Minibinder variants against a polyketide cyclase

The target is a polyketide cyclase from Actinomycetes, possibly a single domain of it.

Target sequence: MTETQKYTVSRTINASIDQVWDVISNPELHKEFDSSGRVRSDEKSNRIQATGEVFTMNMEGPNGAYKTDNHVVGYNEHKLLAWATAPAGQDPLGWQWVWELNSTDSDTTEVSLTYDWSKVSDEMQKKFNLPLLDEKELEDSLANLAAAVE

Starting binder sequence: SAAELAEEANNRYLRAMMNFFKNPEDYDELEDALEFLLEYGGNEEFAREALRLLRRARRAAEAGDEEAREEYLDELYKVLSEIAAMELFGS

Computed backbone of the complex, before any changes:
């Protein structure tokens, strides 16, 4: 029996693929499209350039400040960027954010954002009550990204 | 400073929560983390409720009452996962 274990939303953004990529690949700019309201700043300003990199974000939530580590699990410049989030110093459980870009013309990009929890064990999916969010959170992130680059 | 202690409490809680979800028989780390969070964190009501549930699960385990332990843990996971959604799923 196969259950839904990912959500994908898409949006056509009136910006070039280079402009969109420059934002999503730069952790310093992630607060510009973050829909959670919790991303404050990155701890390291290096642009993402490869699978296996980790970028750490300074966050603010209901219990105060905290840090997350984001493990890059997919990278194809201007086409695909994916990472898995964990509390700082911990290995990710397996849920991933997957960004996919397709140029529709020189000034327009179709952007797809996937939230994929299929790699999280059944036990942990139950304990975390995954998916924990819905497609609206993803749509809001795409709208924020559009506002940041358009 | 007070801001640094609050951040340490929150980071420690998140680590301890993840460890407890993986091995829910090791109560000490999460209990210590929640006590620290109760003292220094920004959400006293959350820390107090999580501690109450964790301690009841521990007492049930010590009494050999596995059914009660599982019921308290299920409630604890619900409480913890609501905050985890707010803290771990921002992109």
């Amino acid at each position: 029996m196969t259950e839904t274990q990912k959500y994908t939303v898409s949006r056509t953004i009136n910006a070039s693929i280079d402009q969109v990529w420059d934002v999503i690949s730069n952790p310093e700019l992630h607060k510009e499209f973050d829909s959670s309201g919790r991303v404050r700043s990155d701890e390291k300003s290096n642009r993402i350039q490869a699978t296996g990199e980790v970028f750490t974000m300074n966050m603010e939530g209901p219990n105060g400040a905290y840090k997350t580590d984001n493990h890059v699990v997919g990278y194809n410049e201007h086409k695909l960027l994916a990472w898995a989030t964990a509390p700082a110093g911990q290995d990710p459980l397996g849920w991933q954010w997957v960004w996919e870009l397709n140029s529709t013309d020189s000034d327009t990009t179709e952007v797809s954002l996937t939230y994929d929890w299929s790699k999280v064990s059944d036990e942990m999916q139950k304990k975390f009550n995954l998916p924990l969010l819905d497609e609206k959170e993803l749509e809001d992130s795409l709208a924020n990204l559009a506002a940041a680059v358009e | 400073s007070a801001a640094e202690l609050a951040e340490e409490a929150n980071n420690r809680y998140l680590r301890a929560m993840m460890n407890f979800f993986k091995n829910p028989e090791d109560y000490d780390e999460l209990e210590d983390a929640l006590e620290f969070l109760l003292e220094y964190g920004g959400n006293e009501e959350f820390a107090r409720e999580a501690l109450r549930l964790l301690r009841r699960a521990r007492r049930a385990a010590e009494a050999g009452d596995e059914e009660a332990r599982e019921e308290y843990l299920d409630e604890l996971y619900k409480v913890l996962s609501e905050i985890a959604a707010m803290e771990l799923f921002g992109s």

All structures and binding changes here are computed predictions, and none has been checked by experiment.

1. Mutating serine 91 to proline, at the binder's C-terminus, is predicted to leave binding essentially unchanged. Serine rests against target Trp97, whereas proline lies against target Asp34, apparently an even trade. The starting design remains the baseline.

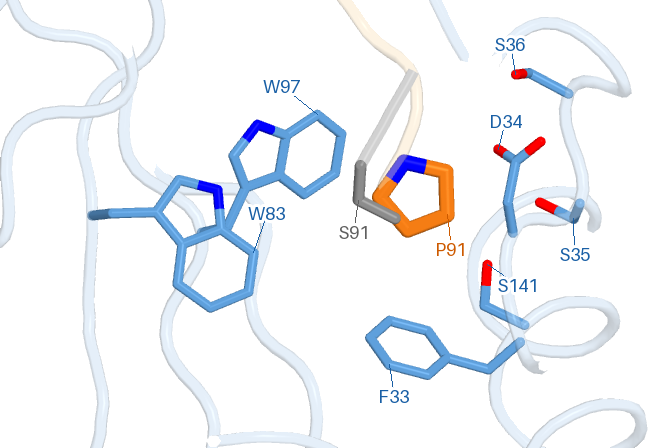
Serine 91 (gray) to proline (orange), with target residues in blue, including Phe33, Asp34, Trp83 and Trp97. In every panel, a dashed line is a polar contact in that particular model; the text counts only contacts that most of the models share.

2. This variant combines asparagine 11 to glutamate, phenylalanine 21 to tyrosine and leucine 88 to isoleucine, and it is predicted to destabilize the complex. In the binder's first helix, position 11 loses contact with target Tyr66 and a hydrogen bond to the target's Lys67 backbone, while Tyr21 bonds to the backbone of target Met124 but leaves Phe128. In the binder's tail, Ile88 keeps target Pro87 and loses Trp95. Any of these losses could be responsible, and none of the mutations is kept.

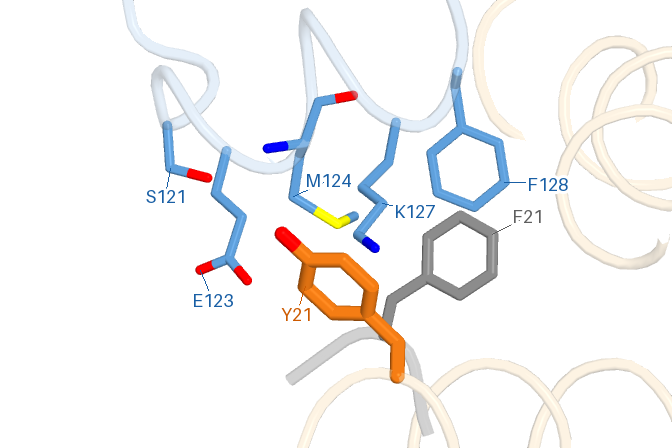
Phenylalanine 21 to tyrosine, beside target Met124, Lys127 and Phe128.

3. Changing methionine 18 to tryptophan in the first helix is predicted to boost binding greatly. Methionine touches target Pro87, Leu93 and Phe128. Tryptophan keeps these partners, extends to target Ala86, Gln90, Pro92 and Trp95, and hydrogen-bonds to the backbone of target Asp91. The broad indole probably fills this largely nonpolar patch better, with its NH helping to fix the ring's orientation. This variant becomes the baseline.

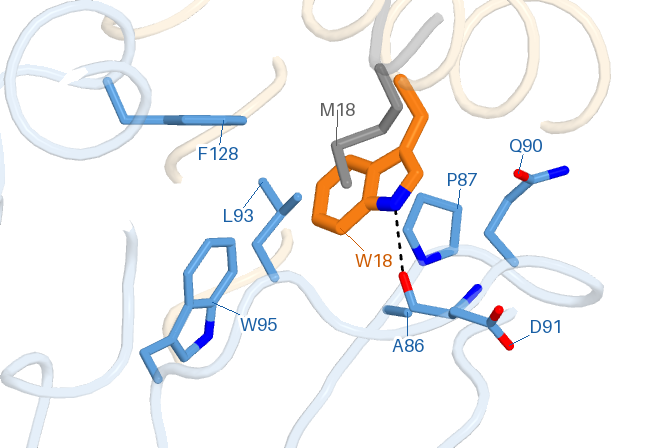
Methionine 18 to tryptophan, among target Pro87, Asp91, Leu93, Trp95 and Phe128.

4. Mutation of phenylalanine 89 to tyrosine in the tail has little predicted effect on binding. Phenylalanine lies against target Trp95, Tyr115, Leu130, Leu132 and Leu133. Tyrosine retains only Leu133 of these, but reaches target Glu137 and hydrogen-bonds to target Ser35 and Ser36. The polar gains may offset the hydrophobic losses, and the baseline stands.

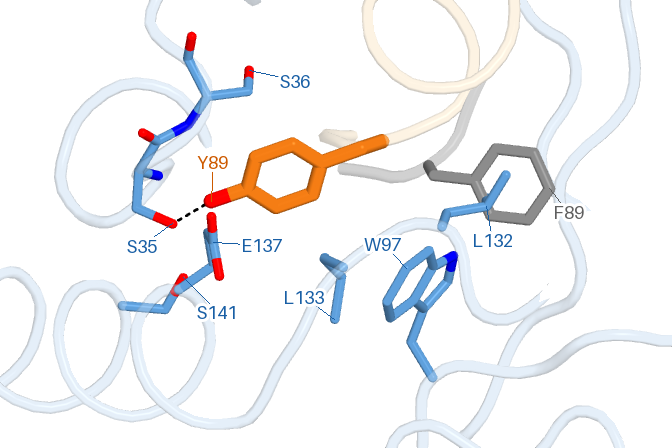
Phenylalanine 89 to tyrosine, near target Ser35, Ser36, Leu133 and Glu137.

5. Together, alanine 6 to leucine, asparagine 10 to serine and phenylalanine 46 to leucine are predicted to destabilize the complex severely. From the binder's first helix, Asn10 hydrogen-bonds to the backbone of target Gly64 and Ala65, whereas the shorter serine only grazes that region. Leu46, in the third helix, loses phenylalanine's contact with target Asn63, while binder Leu6 gains one with target Gly64. The missing Asn10 bonds are a plausible cause, though the variant does not isolate them. All three mutations are dropped.

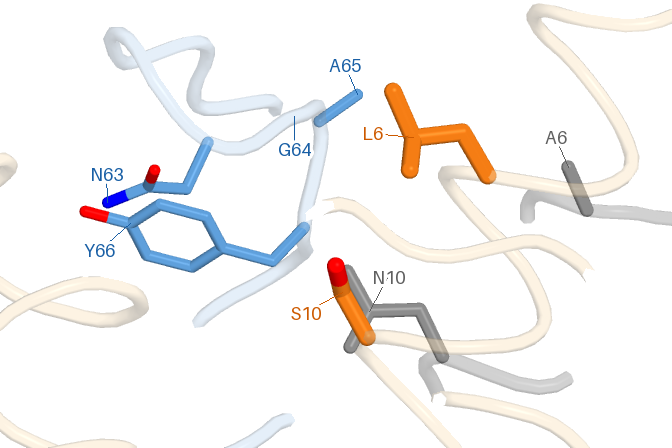
Asparagine 10 to serine and alanine 6 to leucine, with target Asn63, Gly64, Ala65 and Tyr66.

6. Changing glutamate 87 to isoleucine at the end of the fourth helix is predicted to diminish binding. The residue still touches target Tyr66 but loses its backbone hydrogen bond to it, along with contact with target Pro62. The binder shifts on the target, and the salt bridge from binder Glu7 to target Lys67 breaks. A β-branched side chain may fit poorly at this helix end. Glu87 stays.

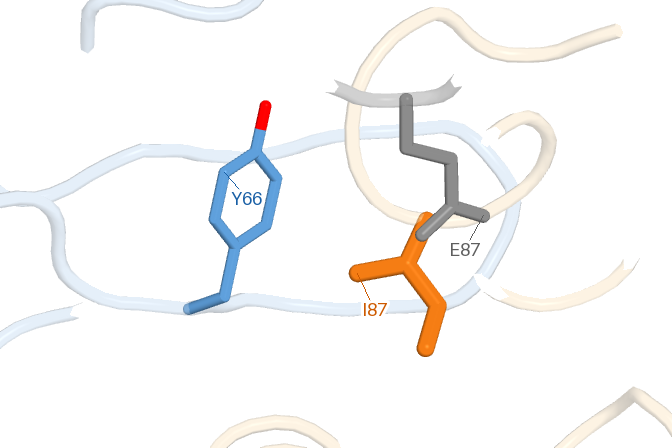
Glutamate 87 to isoleucine beside target Tyr66, with the old binder superimposed on the new pose.

7. Predicted binding holds steady on mutating phenylalanine 89 to glutamate. The ring's hydrophobic contacts give way to a smaller footprint on target Ser36 and Leu133. Tolerance of so different a side chain suggests that this tail position contributes little. The baseline is unchanged.

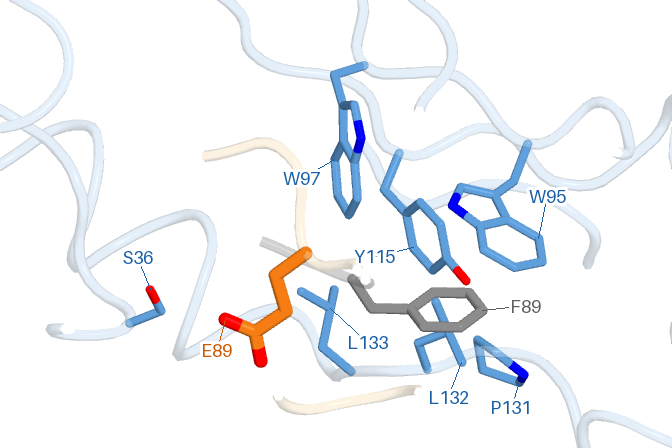
Phenylalanine 89 to glutamate, near target Ser36, Trp95, Leu132 and Leu133.

8. The combination of asparagine 19 to aspartate, asparagine 43 to aspartate and glutamate 87 to tyrosine is predicted to be roughly neutral. Binder Asp19 gains a hydrogen bond to target Gln90, while binder loop positions 42 and 43 lose theirs to target Asn63. Tyrosine at 87, unlike isoleucine, preserves the backbone bond to target Tyr66. Gains and losses may cancel, and the variant is not carried forward.

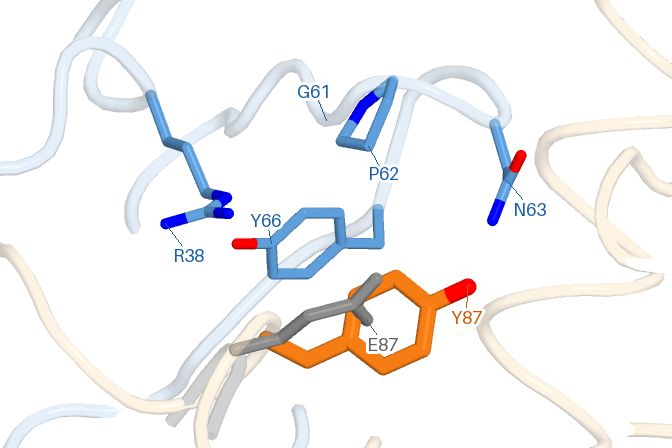
Glutamate 87 to tyrosine, with target Arg38, Pro62, Asn63 and Tyr66.

9. A variant with tryptophan 18 to methionine, leucine 88 to phenylalanine and serine 91 to alanine is predicted to diminish binding. Methionine gives up the indole's wide footprint and its bond to target Asp91. In the tail, Phe88 adds target Trp95, and Ala91 trades a hydrogen bond with target Ser141 for contacts with target His30 and Trp83. Given variant 3, removal of the tryptophan is the likeliest cause. The baseline stands.

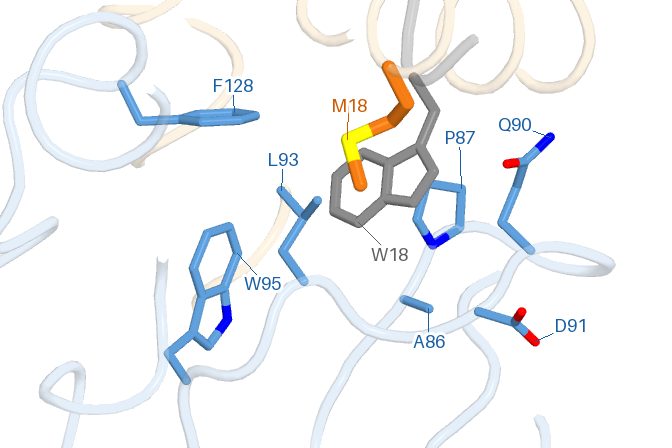
Tryptophan 18 to methionine, among target Pro87, Asp91, Leu93 and Phe128.

10. Mutating asparagine 43 to valine, in the loop before the third helix, is predicted to destabilize the complex. Valine still touches target Asn63, but its side chain cannot hydrogen-bond, and the backbone bond from binder Gly42 to Asn63 also disappears. Binder Asn10 switches its bond from target Gly64 to Asn63. Since aspartate at 43 is tolerated in variant 8 despite similar losses, valine's nonpolar, branched shape may matter as well. Asn43 is retained.

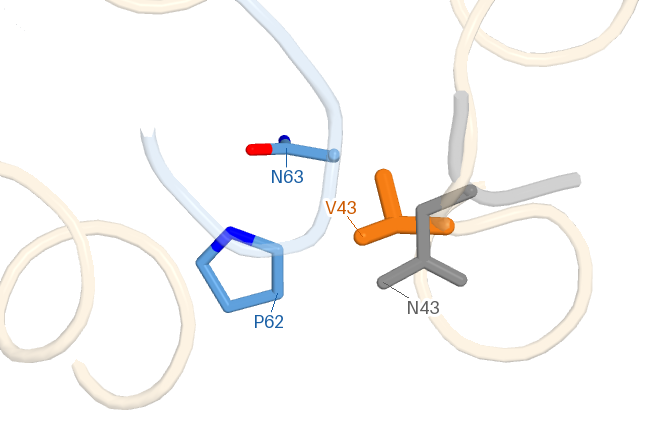
Asparagine 43 to valine, beside target Pro62 and Asn63.

11. Introducing tyrosine 40 to histidine, glutamate 87 to tyrosine and phenylalanine 89 to lysine leaves predicted binding about level. Position 40, in the second helix, has no lasting contact with the target either way. Binder Tyr87 again keeps the backbone bond to target Tyr66, and Lys89 exchanges hydrophobic contacts for a salt bridge with target Glu137. The charge pair brings no evident net benefit in this combination, and the baseline stays.

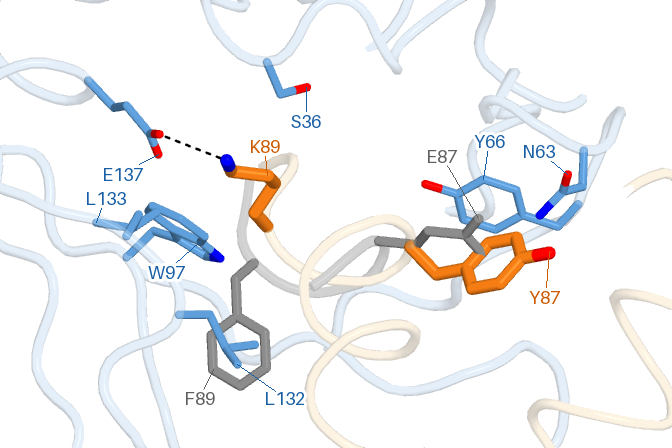
Phenylalanine 89 to lysine and glutamate 87 to tyrosine, with target Tyr66, Leu133 and Glu137.

12. Changing phenylalanine 21 to methionine in the first helix is predicted to stabilize the complex. Methionine keeps the backbone hydrogen bond to target Lys127 and the contacts with target Lys127 and Phe128, but loses Met124. Next to it, binder Lys22 now reaches target Leu93. A flexible side chain may settle more easily here, although the contacts alone do not clearly explain the gain. Met21 joins Trp18 in the baseline.

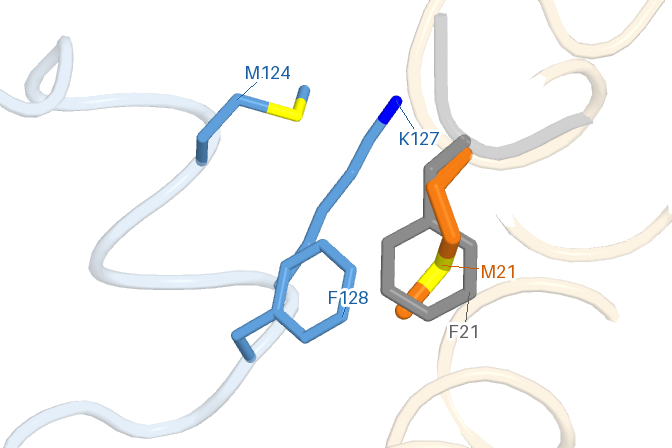
Phenylalanine 21 to methionine, beside target Met124, Lys127 and Phe128.

13. The mutation of leucine 37 to isoleucine in the second helix is predicted to diminish binding. Leucine sits against target Asn63, which isoleucine only brushes, and the backbone bond between binder Gly42 and Asn63 is lost. Moving the branch point toward the main chain probably spoils the fit around this target loop. Leu37 stays.

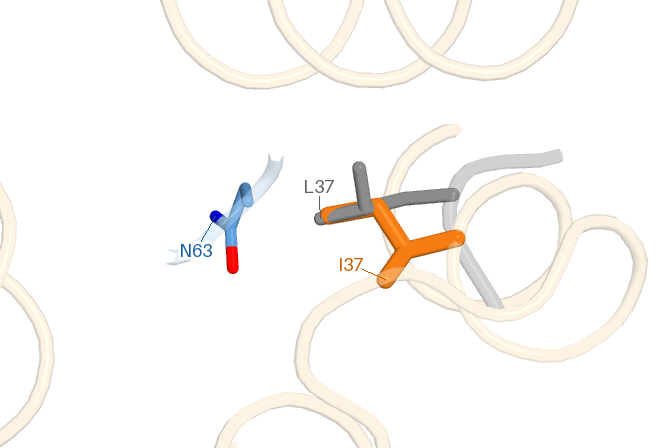
Leucine 37 to isoleucine, near target Asn63.

14. With lysine 22 to glutamine in the first helix, no appreciable change in binding is predicted. Both side chains lie against target Leu93, which suggests that the contact depends on their aliphatic portions more than on charge. The baseline keeps lysine.

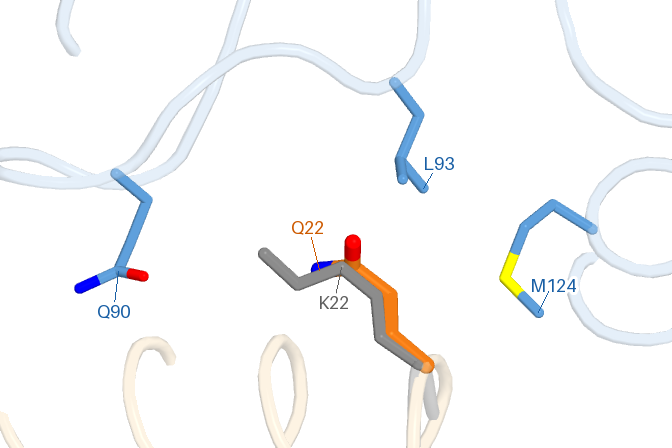
Lysine 22 to glutamine, with target Gln90, Leu93 and Met124.

15. Combining tyrosine 40 to glutamate, leucine 88 to phenylalanine and serine 91 to proline is predicted to boost binding. Binder Phe88 keeps leucine's partners, target Pro87 and Trp95, and adds target Thr68, Thr85 and Ala86. Position 91 leaves target His30 and Trp83 for a hydrophobic cluster of target Phe33, Trp97, Trp99 and Leu113. Position 40 stays off the interface. Better burial of the tail is a reasonable explanation, but no single mutation can take the credit, and proline alone is neutral in variant 1. All three enter the baseline.

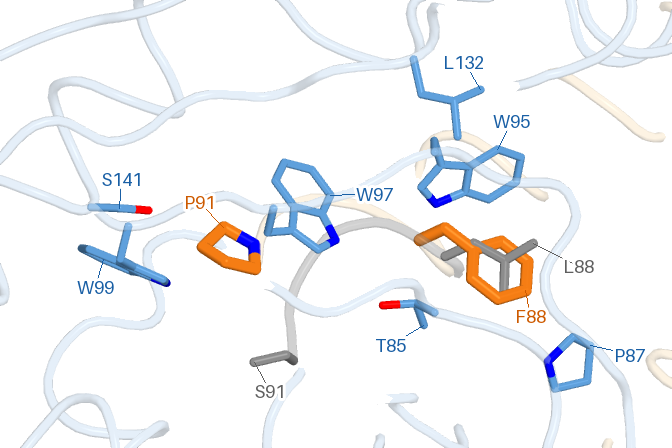
Leucine 88 to phenylalanine and serine 91 to proline, among target Thr85, Pro87, Trp95, Trp97 and Trp99.

16. On this baseline, glutamate 87 to isoleucine is predicted to destabilize the complex sharply. As in variant 6, the backbone bond to target Tyr66 disappears. Binder Asn10 also loses its bond to target Gly64 and its close fit against Asn63 and Ala65, bonding to the Asn63 backbone instead. Isoleucine here seems to disturb the interface beyond its own site, and it is discarded.

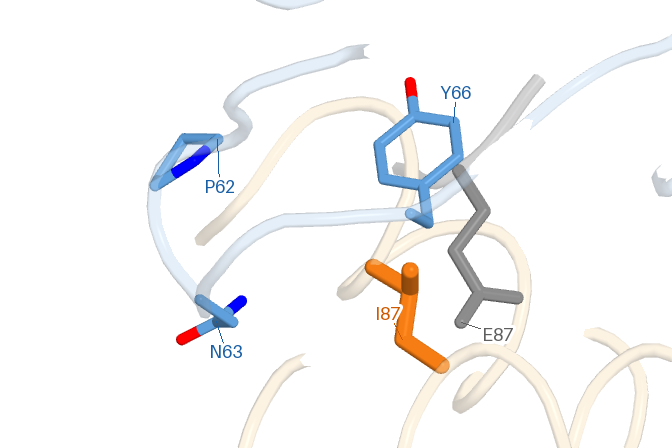
Glutamate 87 to isoleucine, near target Pro62, Asn63 and Tyr66.

17. This variant carries methionine 21 to serine, glutamate 87 to methionine and phenylalanine 89 to leucine, and it is predicted to diminish binding greatly. Binder Ser21 keeps its backbone bond to target Lys127 but lies against Met124 in its place. Binder Met87 preserves the interactions with target Tyr66, Leu89 makes only glancing contacts, and Asn10 rearranges as in variant 16. Position 89 is tolerant in earlier variants, so the other two mutations are more suspect, but their effects cannot be separated. None is kept.

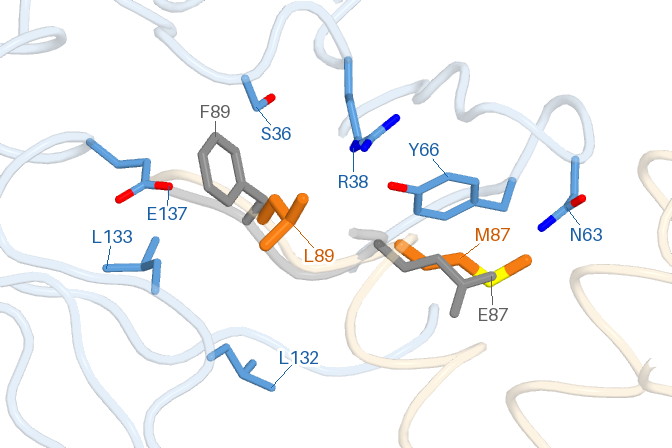
Phenylalanine 89 to leucine and glutamate 87 to methionine, with target Ser36, Arg38, Tyr66 and Leu133.

18. Mutating glycine 42 to serine in the loop after the second helix makes little difference to predicted binding. Glycine's backbone bond to target Asn63 is replaced by bonds from the serine side chain to the backbone of target Asn63 and Gly64. The two arrangements appear comparable, and the baseline keeps glycine.

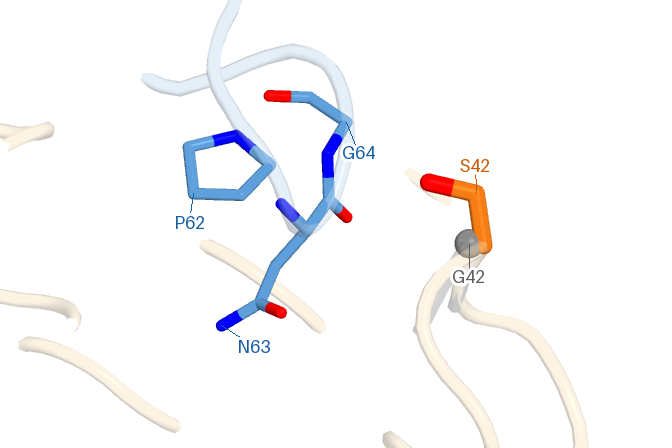
Glycine 42 to serine, beside target Pro62, Asn63 and Gly64.

The best design overall is variant 15, which is predicted to bind far better than the start. It carries methionine 18 to tryptophan, phenylalanine 21 to methionine, tyrosine 40 to glutamate, leucine 88 to phenylalanine and serine 91 to proline.

Final binder sequence: SAAELAEEANNRYLRAMWNFMKNPEDYDELEDALEFLLEEGGNEEFAREALRLLRRARRAAEAGDEEAREEYLDELYKVLSEIAAMEFFGP

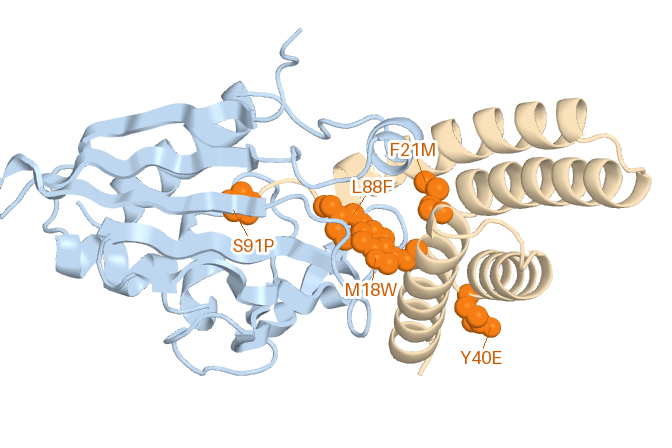
The final complex, with the target in pale blue, the binder in pale orange and side chains that differ from the start as orange spheres.

Against this target, the predictions favor a binder that combines hydrophobic anchors with a precise polar fit. The clearest preference is for tryptophan at binder position 18, covering target Pro87, Leu93, Trp95 and Phe128 and bonding to the Asp91 backbone. Nearby, methionine is preferred to phenylalanine at 21. In the tail, Phe88 and Pro91 reach the target's aromatic surface around Trp95, Trp97 and Trp99, and are favored as a set with Glu40.

Around target Asn63 to Tyr66, the predictions favor keeping binder Asn10 and Asn43 for hydrogen bonding, Leu37 for shape, and Glu87 with its backbone bond to target Tyr66, although tyrosine at 87 is tolerated in combinations. They disfavor the β-branched replacements tried there, namely isoleucine at 37 or 87 and valine at 43. Serine at 10 or 21 also looks risky, though each is tested only alongside other mutations. There is more freedom at binder position 89, which accepts aromatic or charged side chains, and glutamine at 22 and serine at 42 carry little predicted cost.